Scientist: This site on a Flavobacterium aspartate/glutamate racemase family protein mixes exposed backbone and small nonpolar patches with lysines and other polar side chains. How does a binder pay for stripping water from such a surface?

The target is: MSSIGIIGGIGYRATSYFYEKINALYEQKTGNGNSCPILLVSLNFKEINTLLPYEMDKVADLITPAIKYLDQQDITSAILVNNTMHKALDIVLTKNEITKPYCHVGNLINQKLNEIEDDSNILILGTAFTMQDDYFKSFVPKKHKLITPSEEIIKQVDALRKVYFESNDEAKTKECYQLLTQTYSENVIFIVACTELSIAFSNIKNKTNWVDTIDLQCEAALKTIKN

The starting minibinder, 88 residues long, is: MSAVERLAELISEVFRDAEGADADEFRRRFNEAARAVEDELADDDDAELLQSEFAPSGDRVVSRYLVRLGDETYRIIFRNGRLVRIAQ

Here is the predicted structure of the unmutated complex.
Amino acid sequence: MSSIGIIGGIGYRATSYFYEKINALYEQKTGNGNSCPILLVSLNFKEINTLLPYEMDKVADLITPAIKYLDQQDITSAILVNNTMHKALDIVLTKNEITKPYCHVGNLINQKLNEIEDDSNILILGTAFTMQDDYFKSFVPKKHKLITPSEEIIKQVDALRKVYFESNDEAKTKECYQLLTQTYSENVIFIVACTELSIAFSNIKNKTNWVDTIDLQCEAALKTIKN
Amino acid sequence: MSAVERLAELISEVFRDAEGADADEFRRRFNEAARAVEDELADDDDAELLQSEFAPSGDRVVSRYLVRLGDETYRIIFRNGRLVRIAQ
């Protein structure tokens, strides 16, 4: 059975969450005790982190060896477990002869939102850079309206994202969730495009109109492997 | 001509005369080609478009289509609208 390729360690807590999530989904679909076949290349994040989010050419150079390695392995598809680094992934994929497809977060957002019949308001949640930069916004279909969040909302979401793994502050998470849902109560789809936020908001039940990029990546990857 | 070569021609037709287009135009054609592949395979229970990928960077665009044809899986890869490779 061919494996799913994963480039992780960028950060390692997000990679651990992803690893558990995809295995849980695979076991749910295929039966108790089935673990997902995975080839994981785990990178050192220290140097890469100092280059994010602006030095994308240099980030691309640092991840190229892992991408080329995975391309030679028996994998059906690959995942880069870091949304911000997808700009660097684009550089690698266009500069090199890479044949294995990536479960690319931007493309998955585009495909998911194209499935929605009603024109909707879209709010992307992530790092301050992700929420302010045009990269992920460019993947939203033009029939939908992009919401530009206020500076206060960006600050609160980015603050929650930065510290969640260290503090796991459920009260702050609930406060942020209430701020978002009270501010944007009508016909809004929230795109969670940051693993730290995925983990933070996972404790809030009965969310509707929320789309998590980790779920999109897991579903896309699992579609490429046979049971 | 094989089934995967026929799909590659179908995709190539969608990208005809796209050389020099900007990234938005390439994305539009990428989505159009993905739909064309899905429509072509719609009546074959043993065939499926499993995934499609679009990656733009500067003046470069790469499109990849992962298709299952029976028991075989193929990757069809385009750069700037031109077929580069069909791989298994």

Colleague: By offering packing and hydrogen bonds in exchange. All structures and outcomes here are computed, not measured. Each mutant is made from, and compared with, the best design so far, our template.

Scientist: Binder E53, on strand 1, touches target P101 and hydrogen-bonds to the Y102 backbone. Binder R64, on strand 2, bonds to the backbone of target L93 and I98. Before I order E53A+R64N, does it hurt binding?

Colleague: Yes, predicted binding suffers badly. No reliable bound arrangement emerges, so there are no contacts to interpret, and neither substitution can be blamed alone.

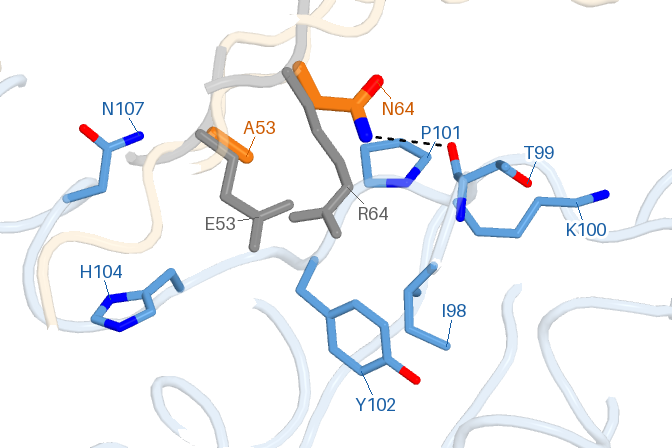
E53A+R64N near target I98, P101 and Y102, with old side chains gray, new ones orange and target residues blue. In every panel, a dashed line is a polar contact in that particular model; the text counts only contacts that most of the models share.

Scientist: Does R64I, which gives up the same arginine's backbone bonds, improve binding?

Colleague: Yes, greatly, in the prediction, and it becomes the template. I64 lies against target T99 and P101, while binder V62 and R79 now reach target L93. A compact hydrocarbon probably suits the threonine methyl and proline ring.

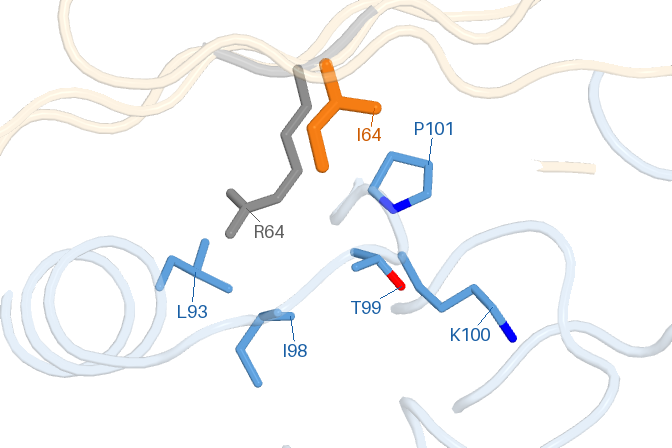
R64I with target L93, I98, T99 and P101.

Scientist: Binder R27, on helix 2, rests against target F139. Give me a call on R27Y: keep, cut or indifferent?

Colleague: Cut; modelled binding worsens sharply. The tyrosine hydrogen-bonds to target N107 and N110 but leaves F139. Those bonds apparently cannot replace arginine's reach or charge.

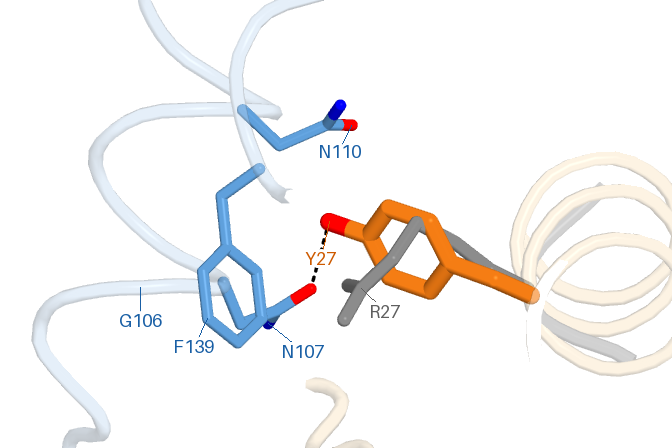
R27Y with target N107, N110 and F139.

Scientist: R27D puts an acid in place of that arginine beside target F139. Which binds more tightly, mutant or template?

Colleague: The template, by a wide predicted margin. Aspartate finds no lasting contact with the target, probably because it is too short, though the reversed charge may also matter.

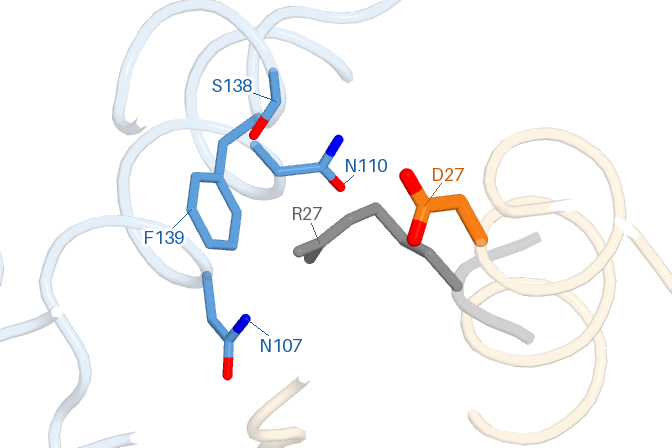
R27D with target N110, S138 and F139.

Scientist: Binder S57, on strand 1, sits against target D90 and T94. Would binding be better or worse after S57T?

Colleague: Worse, the prediction says. Threonine hydrogen-bonds to target T94 and the D90 backbone and touches I91, but binder Q51 and V62 lose contacts elsewhere. The added methyl may shift how the sheet sits.

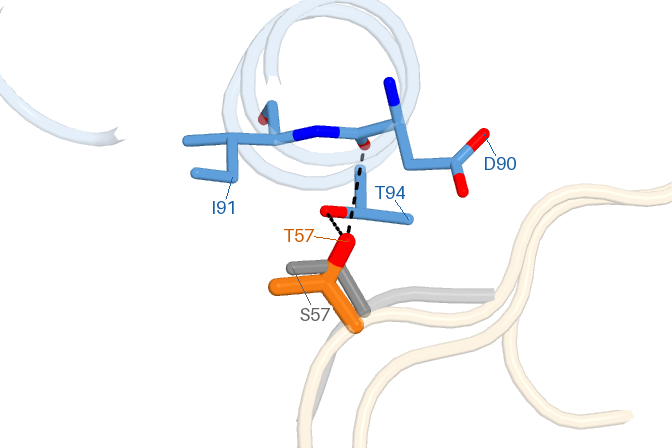
S57T with target D90, I91 and T94.

Scientist: On the same strand, binder F54 only grazes target H104 and N107, while S57 meets target D90 and T94. Before F54P+S57A goes on the order sheet, does it hurt?

Colleague: Yes, binding is expected to suffer. P54 touches target N107, A57 has no stable partner, and binder E53 loses its bond to target Y102. Proline might distort the strand, or the serine hydroxyl might be missed; this pair cannot separate them.

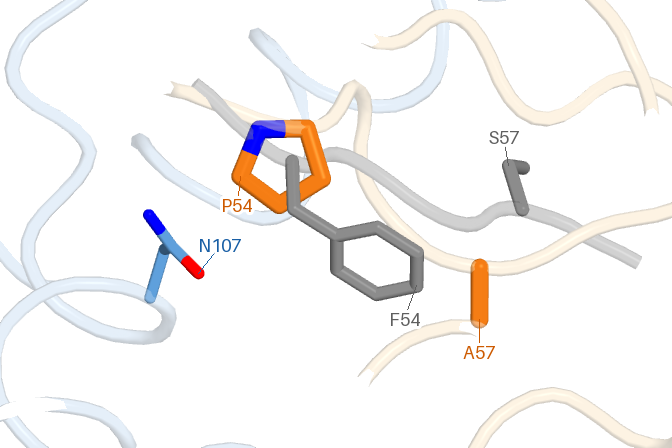
F54P+S57A near target N107, with the old binder laid onto the new pose.

Scientist: Does F54Q, replacing that ring at the fringe of target H104 and N107, improve binding?

Colleague: Yes, computed binding improves, and this is the new template. Glutamine itself still hardly touches them. However, binder E53 trades its bond to target Y102 for bonds to N107 and the H104 backbone, and binder R27 reaches target N110, so the benefit may be indirect.

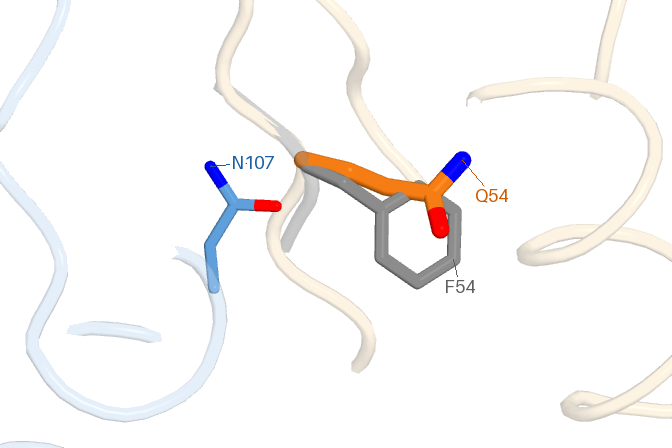
F54Q beside target N107.

Scientist: On binder strand 2, R60 touches target T94, and L66 touches target T224. Keep, cut or indifferent on R60K+L66G?

Colleague: Cut; predicted binding is far worse, with no trustworthy pose. Glycine removes a nonpolar side chain and tends to destabilize strands, making it the likelier culprit, but it is not isolated here.

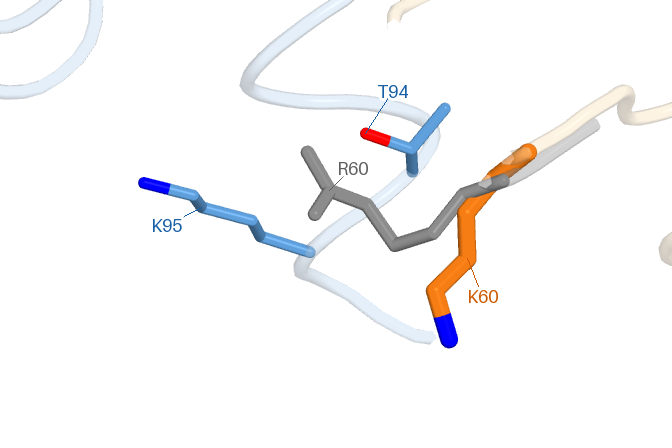
R60K with target T94 and K95.

Scientist: Binder R27 now lies against both target N110 and F139. Compare R27Y with this template: which binds more tightly?

Colleague: The template is predicted to. Tyrosine keeps both contacts, while binder E48 loses its salt bridge to target K223. The local contacts don't explain the decline.

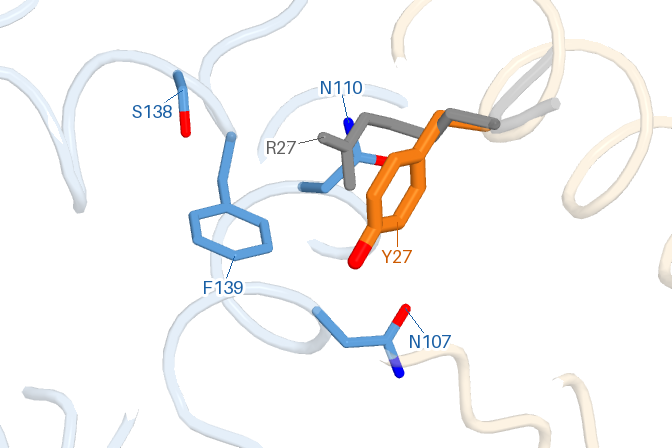
R27Y with target N107, N110, S138 and F139.

Scientist: Binder E53 touches target P101 and Y102 and bonds to H104 and N107. Binder R75, on strand 3, bonds to target T99 and lies against K100. Better or worse after E53S+R75N?

Colleague: Better, by the prediction, so both enter the template. S53 keeps target P101, N75 keeps target T99, and the binder's backbone now bonds to target N107 through Q54 instead of S52. Removing a positive charge beside target K100 may help, though neither substitution can take sole credit.

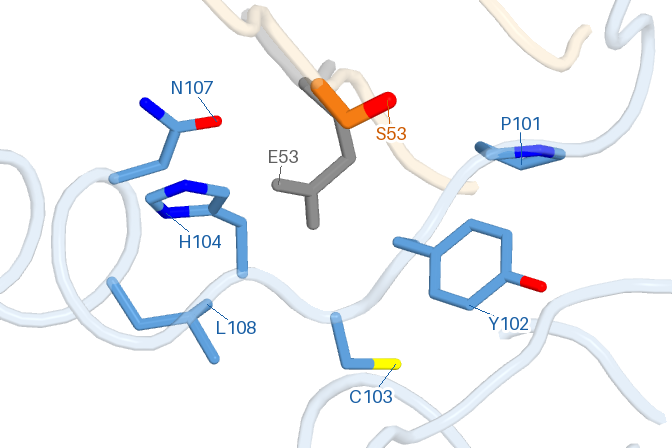
E53S with target P101, Y102, H104 and N107.

Scientist: Binder E48, on strand 1, now just brushes target K223. If I order E48H, am I hurting binding?

Colleague: No, it is predicted to be essentially neutral. Histidine makes no persistent contact, but there was probably little to lose. The template keeps glutamate.

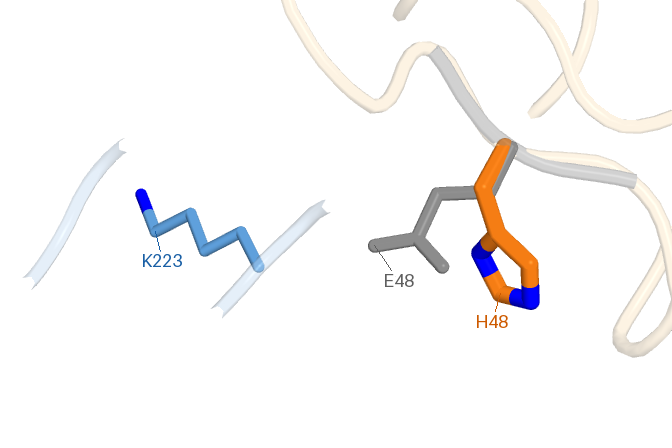
E48H beside target K223.

Scientist: Binder I77, on strand 3, rests on target T99. Does I77F improve binding?

Colleague: No, it makes modelled binding much worse. Phenylalanine still meets T99, but binder R79 loses its bonds to the backbone of target L93, T94 and N96. The larger ring may disturb the fit, with those lost bonds perhaps only a symptom.

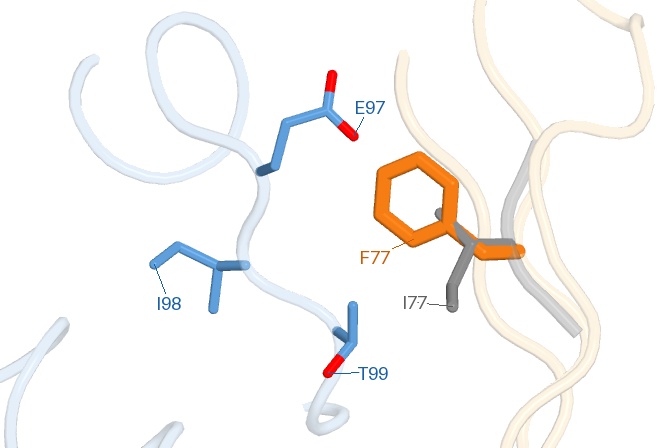
I77F with target E97, I98 and T99.

Scientist: Binder A55, on strand 1, sits against target D90 and L93. What is your call on A55V?

Colleague: Cut; expected binding falls steeply. Valine keeps both partners and adds target H104, yet binder V62 and R79 lose their contacts with target L93. The branched side chain may prop the surfaces apart.

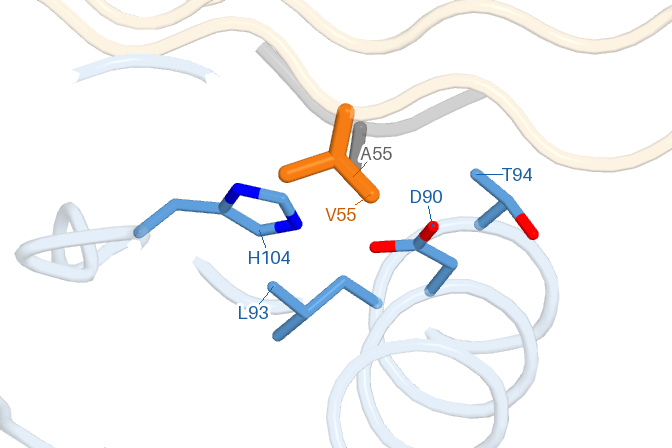
A55V with target D90, L93 and H104.

Scientist: Binder R60 leans on target T94. Which binds more tightly, the R60T mutant or the template?

Colleague: Neither; the predictions look equivalent, and the template stays. Threonine still touches T94, which may suffice. Binder R79 loses some bonds to the target backbone, while the backbone of binder L49 gains one to target K223.

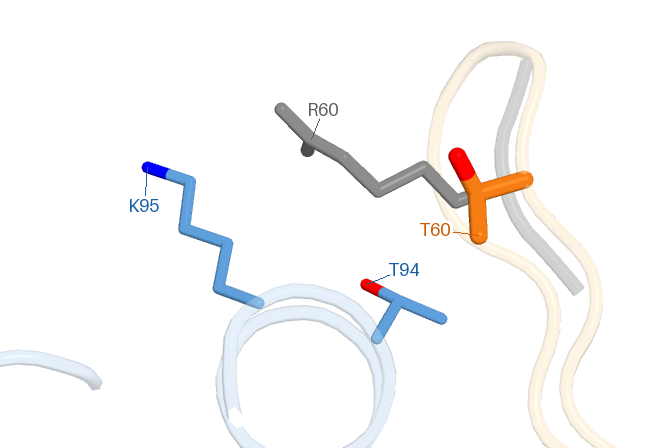
R60T with target T94 and K95.

Scientist: On binder strand 1, Q51 touches target P101 and T224, and P56 skims target D90 and T94. Would binding be better or worse after Q51L+P56I?

Colleague: Better, as computed, and both carry forward. L51 keeps the same partners and I56 remains peripheral. Binder S53 gains a bond to the target's Y102 backbone, and binder E48 and L49 engage target K223. Leucine may suit the nonpolar patch, or removing proline may relax the strand; their contributions are unresolved.

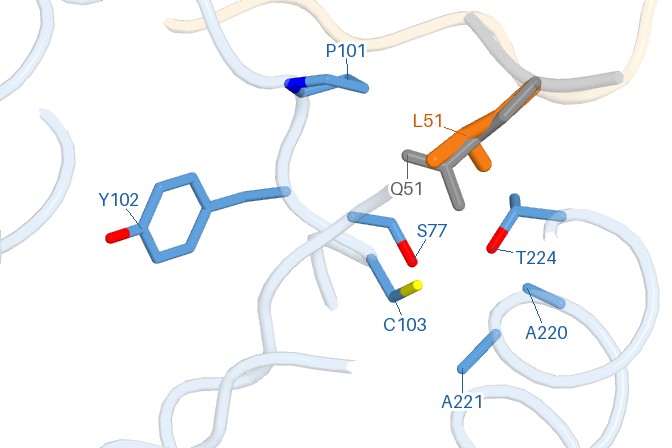
Q51L with target P101, Y102 and T224.

Scientist: Binder N31, on helix 2, hydrogen-bonds to target N110. Binder R85, on strand 4, forms a salt bridge with target E97 and touches T99. Before I order N31T+R85H, does it hurt?

Colleague: No, predicted binding is about level, and the template stands. Threonine preserves the N110 bond, while histidine loses the bridge and scarcely reaches T99. That bridge may be worth little, unless the substitutions offset each other.

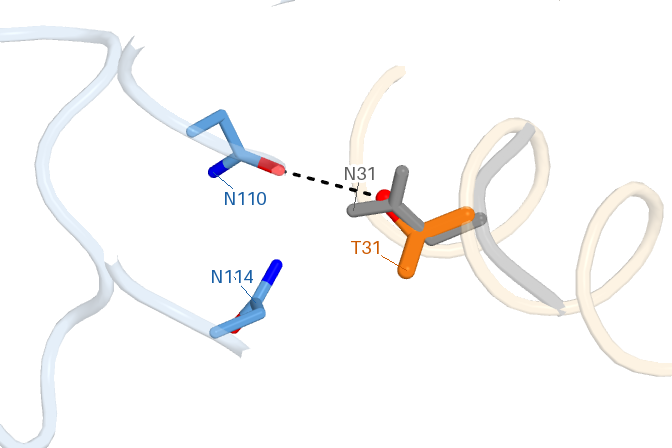
N31T with target N110 and N114.

Scientist: In this template, binder R60 hydrogen-bonds to target T94 and also touches K95. Does R60T improve binding here?

Colleague: No, it is roughly neutral in the prediction, so R60 stays. Threonine retains only the packing against T94, suggesting that arginine's extra contacts add little.

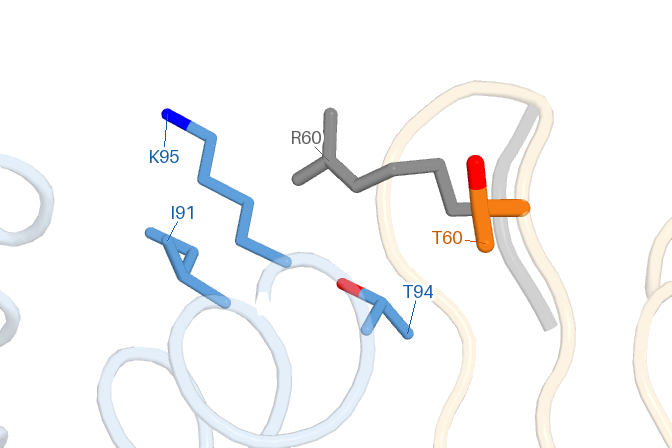
R60T with target I91, T94 and K95.

Scientist: Binder R79, on strand 3, bonds to the backbone of target L93, T94 and N96. Keep, cut or indifferent on R79Q?

Colleague: Indifferent; computed binding is flat, and the template is unchanged. Glutamine loses those bonds and only grazes target E97. Water may satisfy that backbone about as well as arginine does.

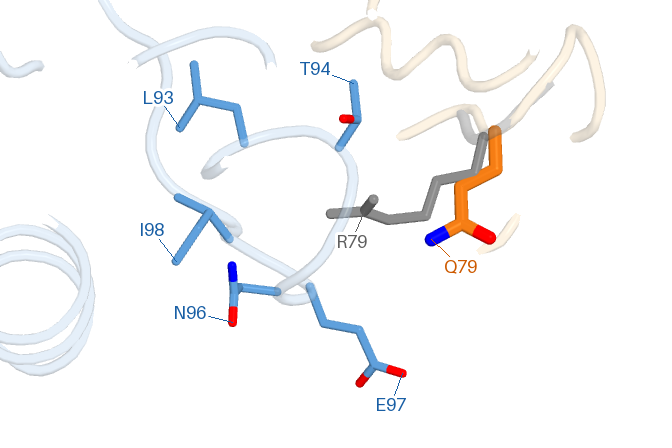
R79Q with target L93, T94, N96 and E97.

Scientist: Which design comes out best overall?

Colleague: The one carrying Q51L+E53S+F54Q+P56I+R64I+R75N, predicted to bind far better than the start, with a confidently modelled interface.

Its sequence is: MSAVERLAELISEVFRDAEGADADEFRRRFNEAARAVEDELADDDDAELLLSSQAISGDRVVSIYLVRLGDETYNIIFRNGRLVRIAQ

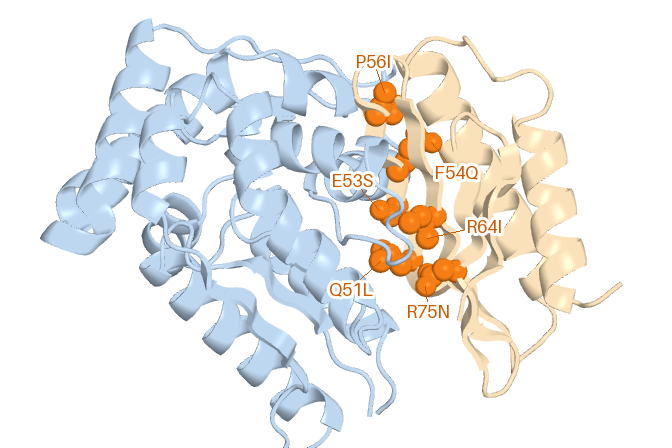
The final complex, with the target pale blue, the binder pale orange and side chains that differ from the start as orange spheres.

Scientist: So what does this target want from a binder?

Colleague: The predictions favor aliphatic side chains over target T99, P101 and T224, supplied by binder L51, I64, L66 and I77, with the clearest evidence for I64. Alongside them, binder strand 1 hydrogen-bonds to target Y102, N107, Q111 and K223. Glutamine is preferred to phenylalanine at binder position 54, whereas L51, S53, I56 and N75 are supported only as members of pairs. Small binder residues, A55 and S57, suit the target helix around D90 and T94, and binder R27 reaches target S138 and F139.

They argue against extra bulk at binder positions 55, 57 and 77, against tyrosine or aspartate at 27 and, less certainly, against putting proline or glycine into the contacting strands. Binder positions 48, 60 and 79 tolerate the substitutions tried. Added hydrogen bonds alone are a poor guide here: the predictions appear to favor side chains sized to let the whole sheet settle against the target.